Scientist: How does this 89-residue minibinder sit on its target, muconolactone delta-isomerase from Actinomycetes?

Target: MDTAGVFALPAEARAEVVAREQRAGLALMKAGTLKSIWRVPGKHRNVGIWSARDADELHTVLSSLPIFPYASFDVTALATHPLITGDYAFARAGASSAH

Starting design: SEPEIAVTMTVPPGVLTDFEWLDLQYLLNIAQLEVLIERPESPENRAQREWAKREIEQLEREHAGFAEYAEVAGEQDELEAAIAAAEAS

A model of the two together, with the target as the first chain:
């Protein structure tokens, strides 16, 4: 058994994954797919707000990430909150029209 | 409106070093601020654009200091490996 603290990848491969992940992340931000990202203190973990039409689209995008084979993803669906969007008066006017 | 989804990504121990992880996070944070600056300038977004430019400068300073530290730590690791290889021969 190797006791030397072996990483899953050699250093060159890790650098390549990081570089490709940086490019993929930038492209997703420019496309509007990845809207915001925050680091979780003390962990190799971040939380992002993503925009995807449905679960199939989200899976396709996440599974295309260079980091995907080495990471885990926890997905939490969100619904819009009318009071937070600032559109509640406009949206309520539209909803009333639909009655 | 298009659904927004919270995604938590976790990379377990043994995949990336602390520096590699943080380097990735710095560049992603800078990228999201650059997207704000690349939008067409308008009176409505002027204050946000100015804030984003200042934030990028702060993050770049933090990242540069970080990179300097990691470089020194990496040089120490390389020296230790060279000593170990020499002792094995």
């Amino acid at each position: 058994m190797d006791t030397a603290g072996v990483f899953a990848l050699p250093a060159e491969a890790r650098a390549e994954v990081v570089a490709r992940e940086q490019r993929a992340g930038l492209a997703l931000m420019k496309a509007g797919t990845l809207k915001s990202i925050w680091r979780v203190p003390g962990k190799h973990r971040n939380v992002g707000i993503w925009s995807a039409r449905d679960a199939d689209e989200l899976h396709t995008v996440l599974s295309s990430l260079p980091i995907f084979p080495y990471a885990s993803f926890d997905v939490t669906a969100l619904a819009t909150h009318p009071l937070i969007t600032g559109d509640y008066a406009f949206a309520r006017a539209g909803a009333s029209s639909a009655h | 409106s298009e659904p927004e989804i919270a995604v938590t990504m976790t990379v377990p121990p043994g995949v990336l070093t602390d520096f590699e992880w943080l380097d990735l996070q710095y560049l992603l944070n800078i990228a999201q601020l650059e997207v704000l600056i690349e939008r067409p300038e308008s009176p409505e977004n002027r204050a946000q654009r100015e804030w984003a430019k200042r934030e990028i400068e702060q993050l770049e300073r933090e990242h540069a200091g970080f990179a300097e530290y990691a470089e020194v730590a990496g040089e120490q690791d390389e020296l230790e490996a060279a000593i170990a290889a020499a002792e094995a021969s």

Colleague: The binder's first strand pairs with target strands on both sides, placing I5, V7 and M9 against a hydrophobic patch that includes target L58, L62 and F73. Its first helix runs along the target helix bearing V18, Q22 and M29. All structures and outcomes here are computed predictions, not measurements.

Scientist: Would I5→G + T17→Y in the binder strengthen its grip?

Colleague: No, the predicted grip is far weaker, with no reliable pose. Binder I5 originally touches target A52 and L58, and loop residue T17 touches target F7. Glycine may cost packing and loosen the strand, but either substitution could be responsible.

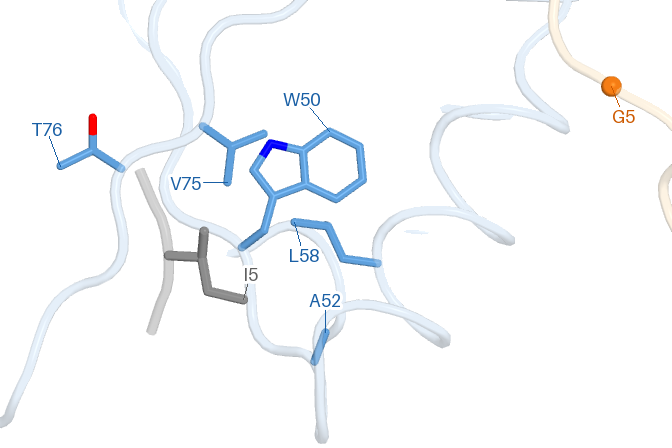
I5→G overlaid on the earlier pose near target W50, A52 and L58, with the old side chain gray, the new orange and target residues blue. The close-ups each come from a single predicted structure, whose polar contacts are dashed; the text counts only contacts that most of the models share.

Scientist: Characterise the effect of P3→V on binding.

Colleague: Neutral: predicted binding is essentially unaltered. The loop proline only grazes the target. Valine adds a backbone hydrogen bond to target A52, without evident benefit.

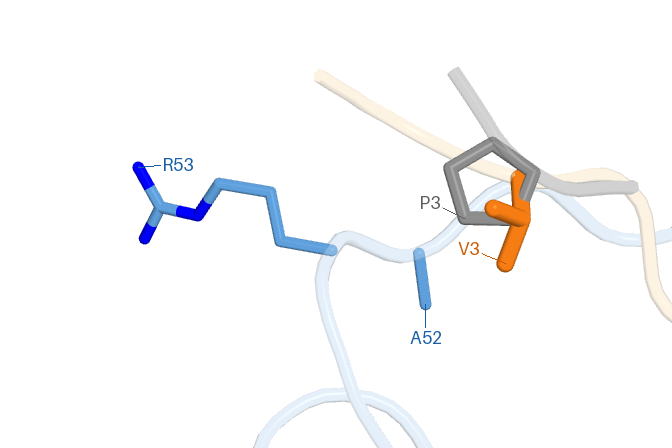
P3→V beside target A52 and R53.

Scientist: Evaluate the effect of M9→Q + T17→L on affinity.

Colleague: Predicted affinity decreases. Glutamine adds a hydrogen bond to target N46 but gives up methionine's contacts with target I67 and A71. Leucine keeps target F7 and reaches R14. A polar group may suit the hydrophobic patch poorly, though neither substitution is isolated.

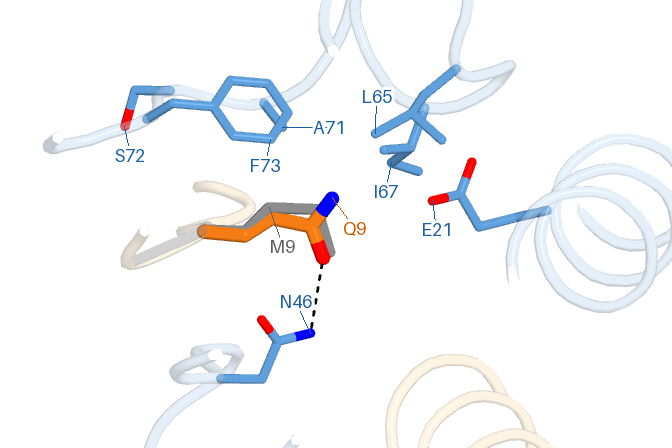
M9→Q among target N46, I67, A71 and F73.

Scientist: How does L22→V + Q25→V alter the interaction?

Colleague: It leaves the modelled interaction about the same. On the first helix, position 22 stops brushing target R39, while position 25 still touches it but loses its hydrogen bond to target N46. A new salt bridge from binder E62 to target R39 may compensate.

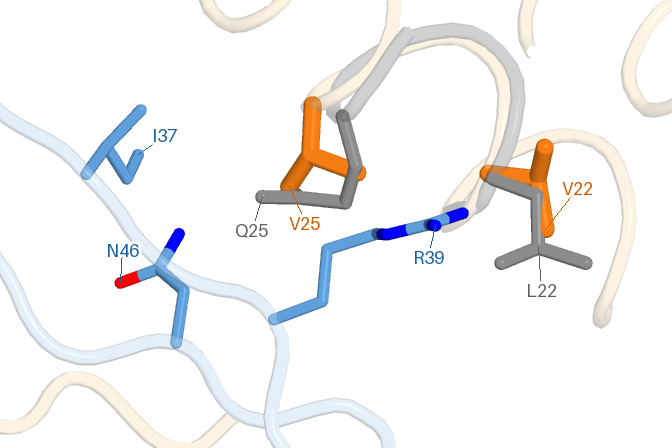
L22→V + Q25→V near target I37, R39 and N46.

Scientist: Would T8→R + A31→D strengthen the grip?

Colleague: Yes, predicted binding strengthens, and this candidate becomes the running best. Arginine keeps threonine's strand contacts and adds a salt bridge to target D74, despite the nearby positive target R45. On the helix, aspartate retains target L26, reaches M29 and hydrogen-bonds to Q22. Either new polar pairing could explain the gain.

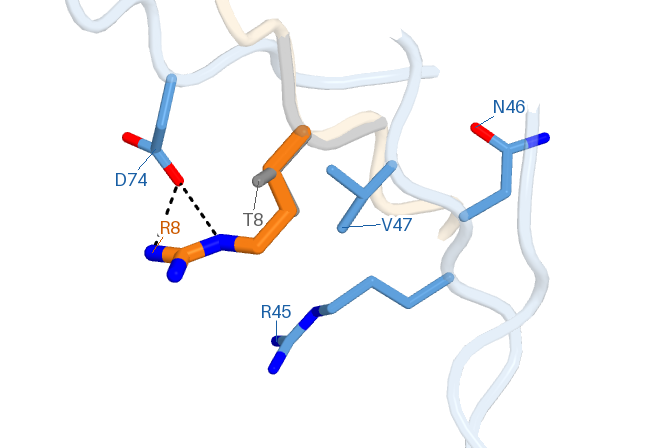
T8→R beside target R45, V47 and D74.

Scientist: With those carried forward, characterise the effect of E38→N.

Colleague: Strongly unfavourable: predicted binding suffers, and no dependable pose emerges. Binder E38, late in the first helix, only skims target K30, so its contacts don't explain so large a loss.

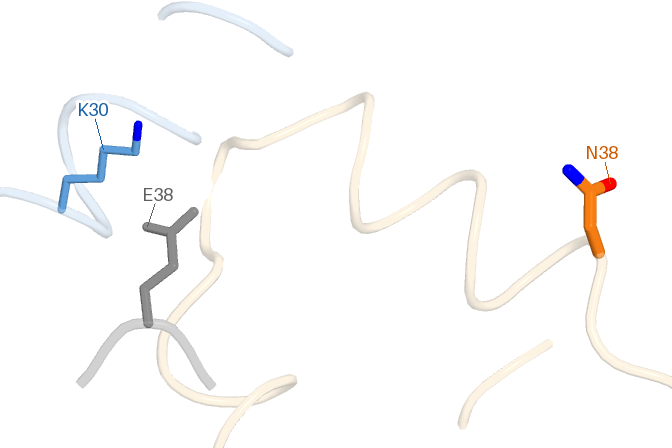
E38→N overlaid on the earlier pose near target K30.

Scientist: What does G14→I + W21→Y do to affinity?

Colleague: Expected affinity falls sharply, and the binder cannot be placed with confidence. Previously, binder G14 bonds to the backbone of target A8, and binder W21 lies against target H44, R45 and N46. The loop may need glycine's flexibility, or tyrosine may cover too little surface.

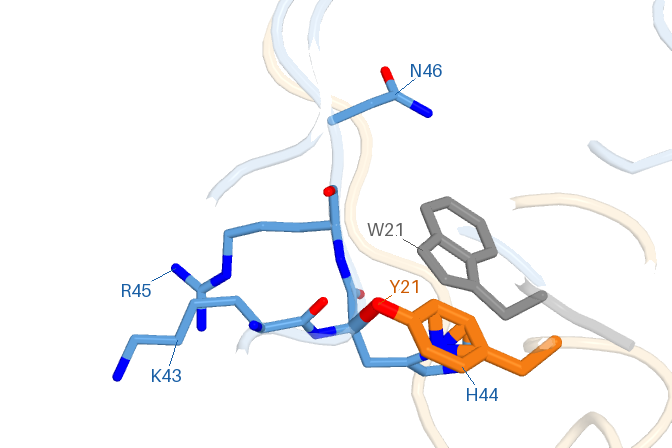
W21→Y beside target K43, H44, R45 and N46.

Scientist: State how L24→M alters the interaction.

Colleague: The predicted interaction is greatly diminished. This helix position keeps target V18 and E21 but trades Q22 for I67. Binder W21 and L28 also lose some packing, and D31 its hydrogen bond, suggesting that leucine's shape helps seat the whole helix.

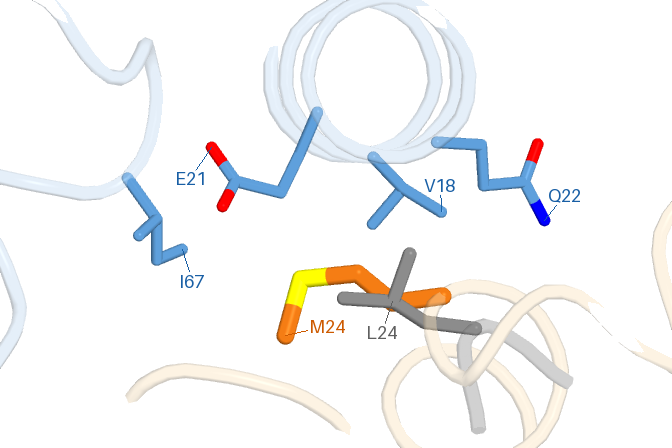
L24→M among target V18, E21, Q22 and I67.

Scientist: Would R8→M + E78→R tighten the grip?

Colleague: No, the modelled grip weakens greatly. Methionine preserves arginine's packing and backbone pairing but loses the salt bridge to target D74. That suggests the charge matters, although binder position 78, on the second helix and without lasting target contact in either form, could contribute indirectly.

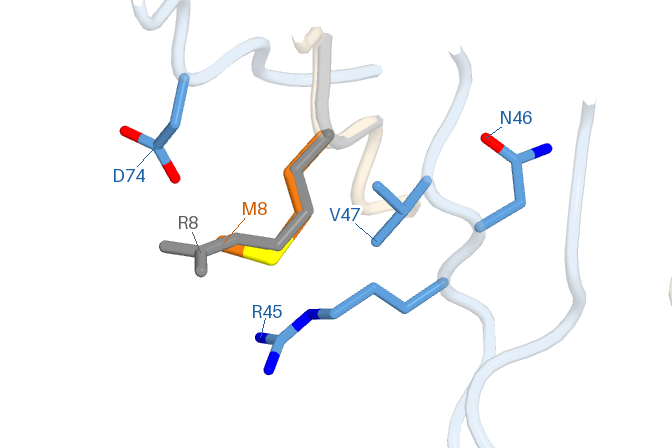
R8→M beside target R45, V47 and D74.

Scientist: Characterise the effect of V7→L + D31→R.

Colleague: Unfavourable: computed binding suffers. Leucine touches target W50, L62 and F73, as valine does. Arginine keeps target L26 and M29 but loses the hydrogen bond to Q22. That loss, or crowding at the strand, could be the cause.

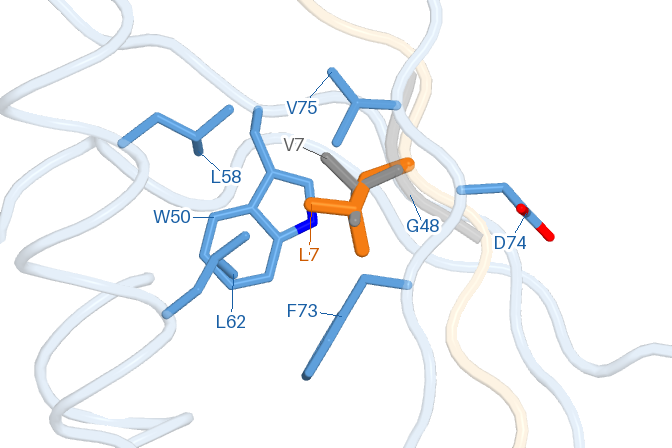
V7→L among target W50, L58, L62 and F73.

Scientist: Evaluate the effect of E38→Q on affinity.

Colleague: Predicted affinity decreases steeply. The faint contact with target K30 disappears, binder L24 loses target V18, and binder D31 loses its bond to target Q22. Both neutral amides fare badly here, so the negative charge probably matters.

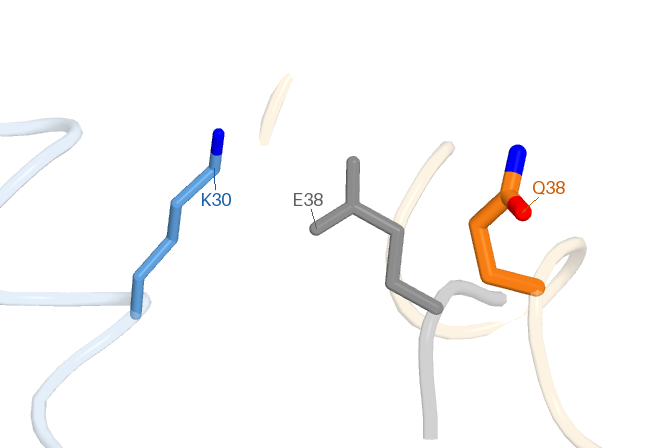
E38→Q near target K30.

Scientist: How does P3→S alter the interaction?

Colleague: The predicted interaction hardly changes. Like valine, serine makes a backbone hydrogen bond to target A52 that proline lacks, so this position appears tolerant.

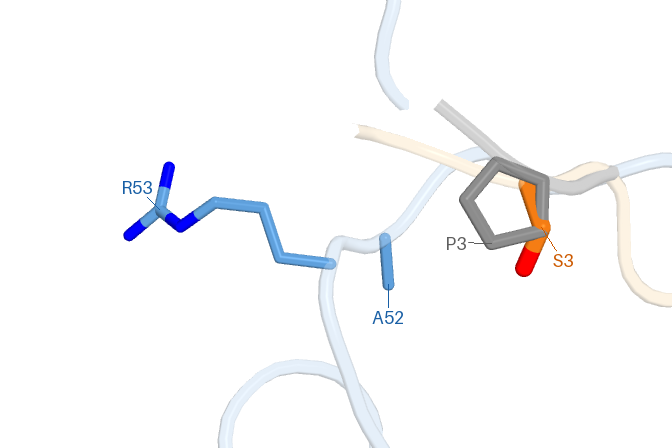
P3→S beside target A52 and R53.

Scientist: Would E55→D strengthen the grip?

Colleague: Yes, modelled binding strengthens, making this the running best. Glutamate on the second helix has no consistent target contact, whereas aspartate forms a salt bridge with target R39. Binder Q48 also gains target S36 and W38, and the binder's own R39 bonds to the backbone of target M29. The shorter side chain may let this helix settle closer.

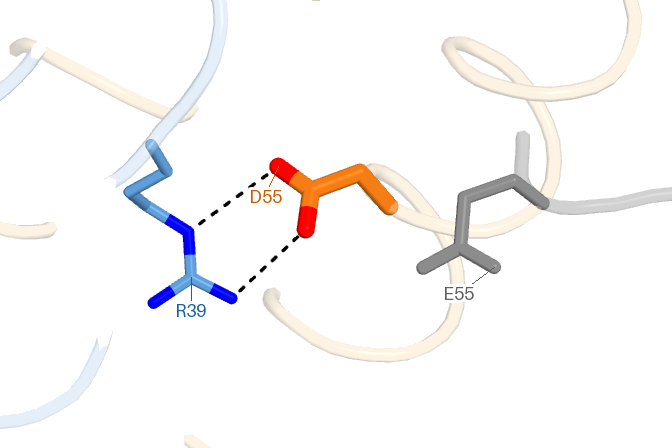
E55→D beside target R39, with the old binder overlaid on the new pose.

Scientist: Building on that, characterise the effect of E2→D + Q48→R.

Colleague: Unfavourable: predicted binding suffers. Aspartate loses the loop's hydrogen bond to target S51, touching A52 and R53 instead, and stays near the like-charged target E57. Arginine gives up glutamine's packing against target S36 and W38. Either loss may matter.

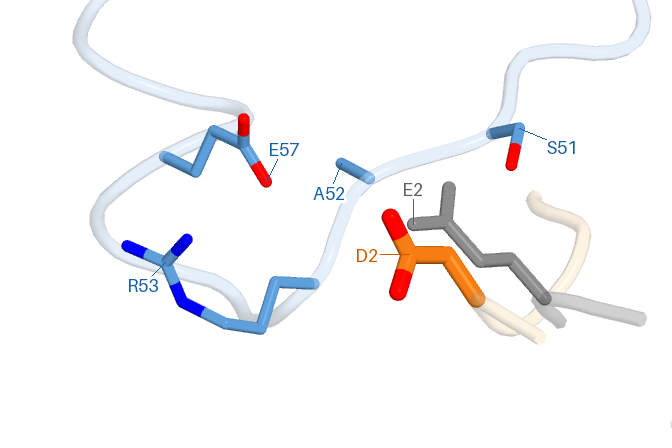
E2→D near target S51, A52, R53 and E57.

Scientist: Evaluate the effect of E20→W + W51→I on affinity.

Colleague: Computed affinity drops greatly, leaving no trustworthy pose. In the running best, binder E20 forms a salt bridge with target R14, and binder W51 rests against target W38. Removing the charge or the broad aromatic face could each be costly.

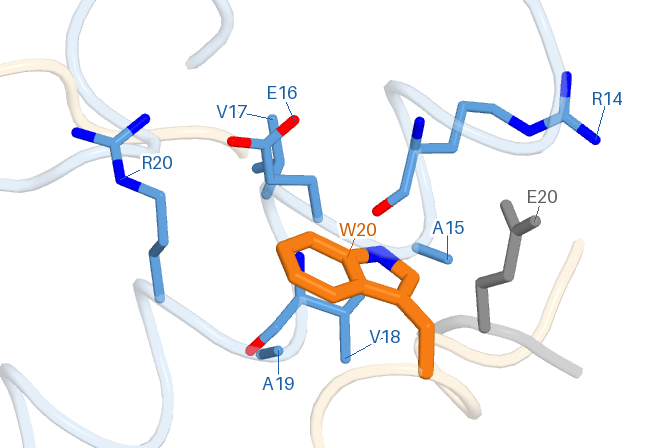
E20→W overlaid on the earlier pose near target R14 and V18.

Scientist: State how L24→V alters the interaction.

Colleague: The predicted interaction is diminished. Valine keeps target V18 but loses E21 and Q22, probably because it is too short. Taken with methionine, this suggests that hydrophobicity alone is insufficient here.

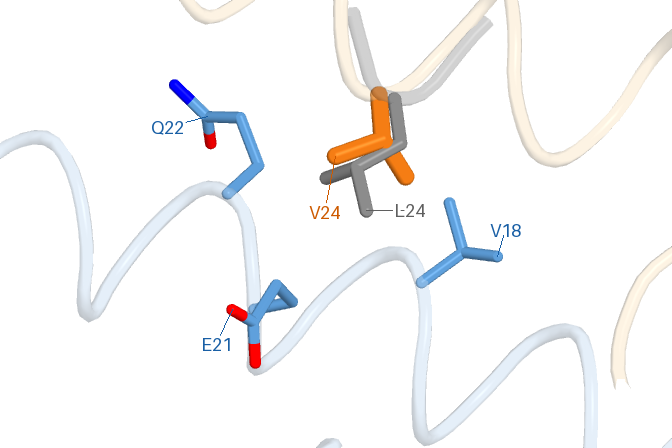
L24→V beside target V18, E21 and Q22.

Scientist: Which candidate is best overall?

Colleague: The one carrying T8→R + A31→D + E55→D. It has a confidently modelled interface and is predicted to bind far better than the start.

Final design: SEPEIAVRMTVPPGVLTDFEWLDLQYLLNIDQLEVLIERPESPENRAQREWAKRDIEQLEREHAGFAEYAEVAGEQDELEAAIAAAEAS

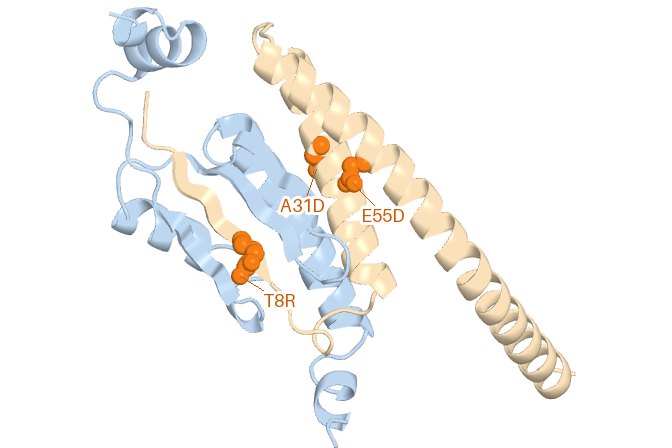
The final complex, with the target pale blue, the binder pale orange and the substituted side chains as orange spheres.

Scientist: So what does this target want from a binder?

Colleague: The predictions favor a paired strand with hydrophobic I5, V7 and M9, plus R8 reaching target D74. On the binder's first helix, they favor E20 opposite target R14, a broad aromatic at 21, leucine at 24, D31 near target Q22, and glutamate at 38. On the second, they favor a short acid at 55 for target R39, with binder Q48 and W51 against target W38.

Single substitutions support the choices at binder positions 24, 38 and 55, while the rest are inferred from paired changes. Position 3 tolerates variation. The predictions argue against reshaping L24 or neutralising E38 and, less certainly, against glycine or polar residues on the strand's hydrophobic face and bulk at G14.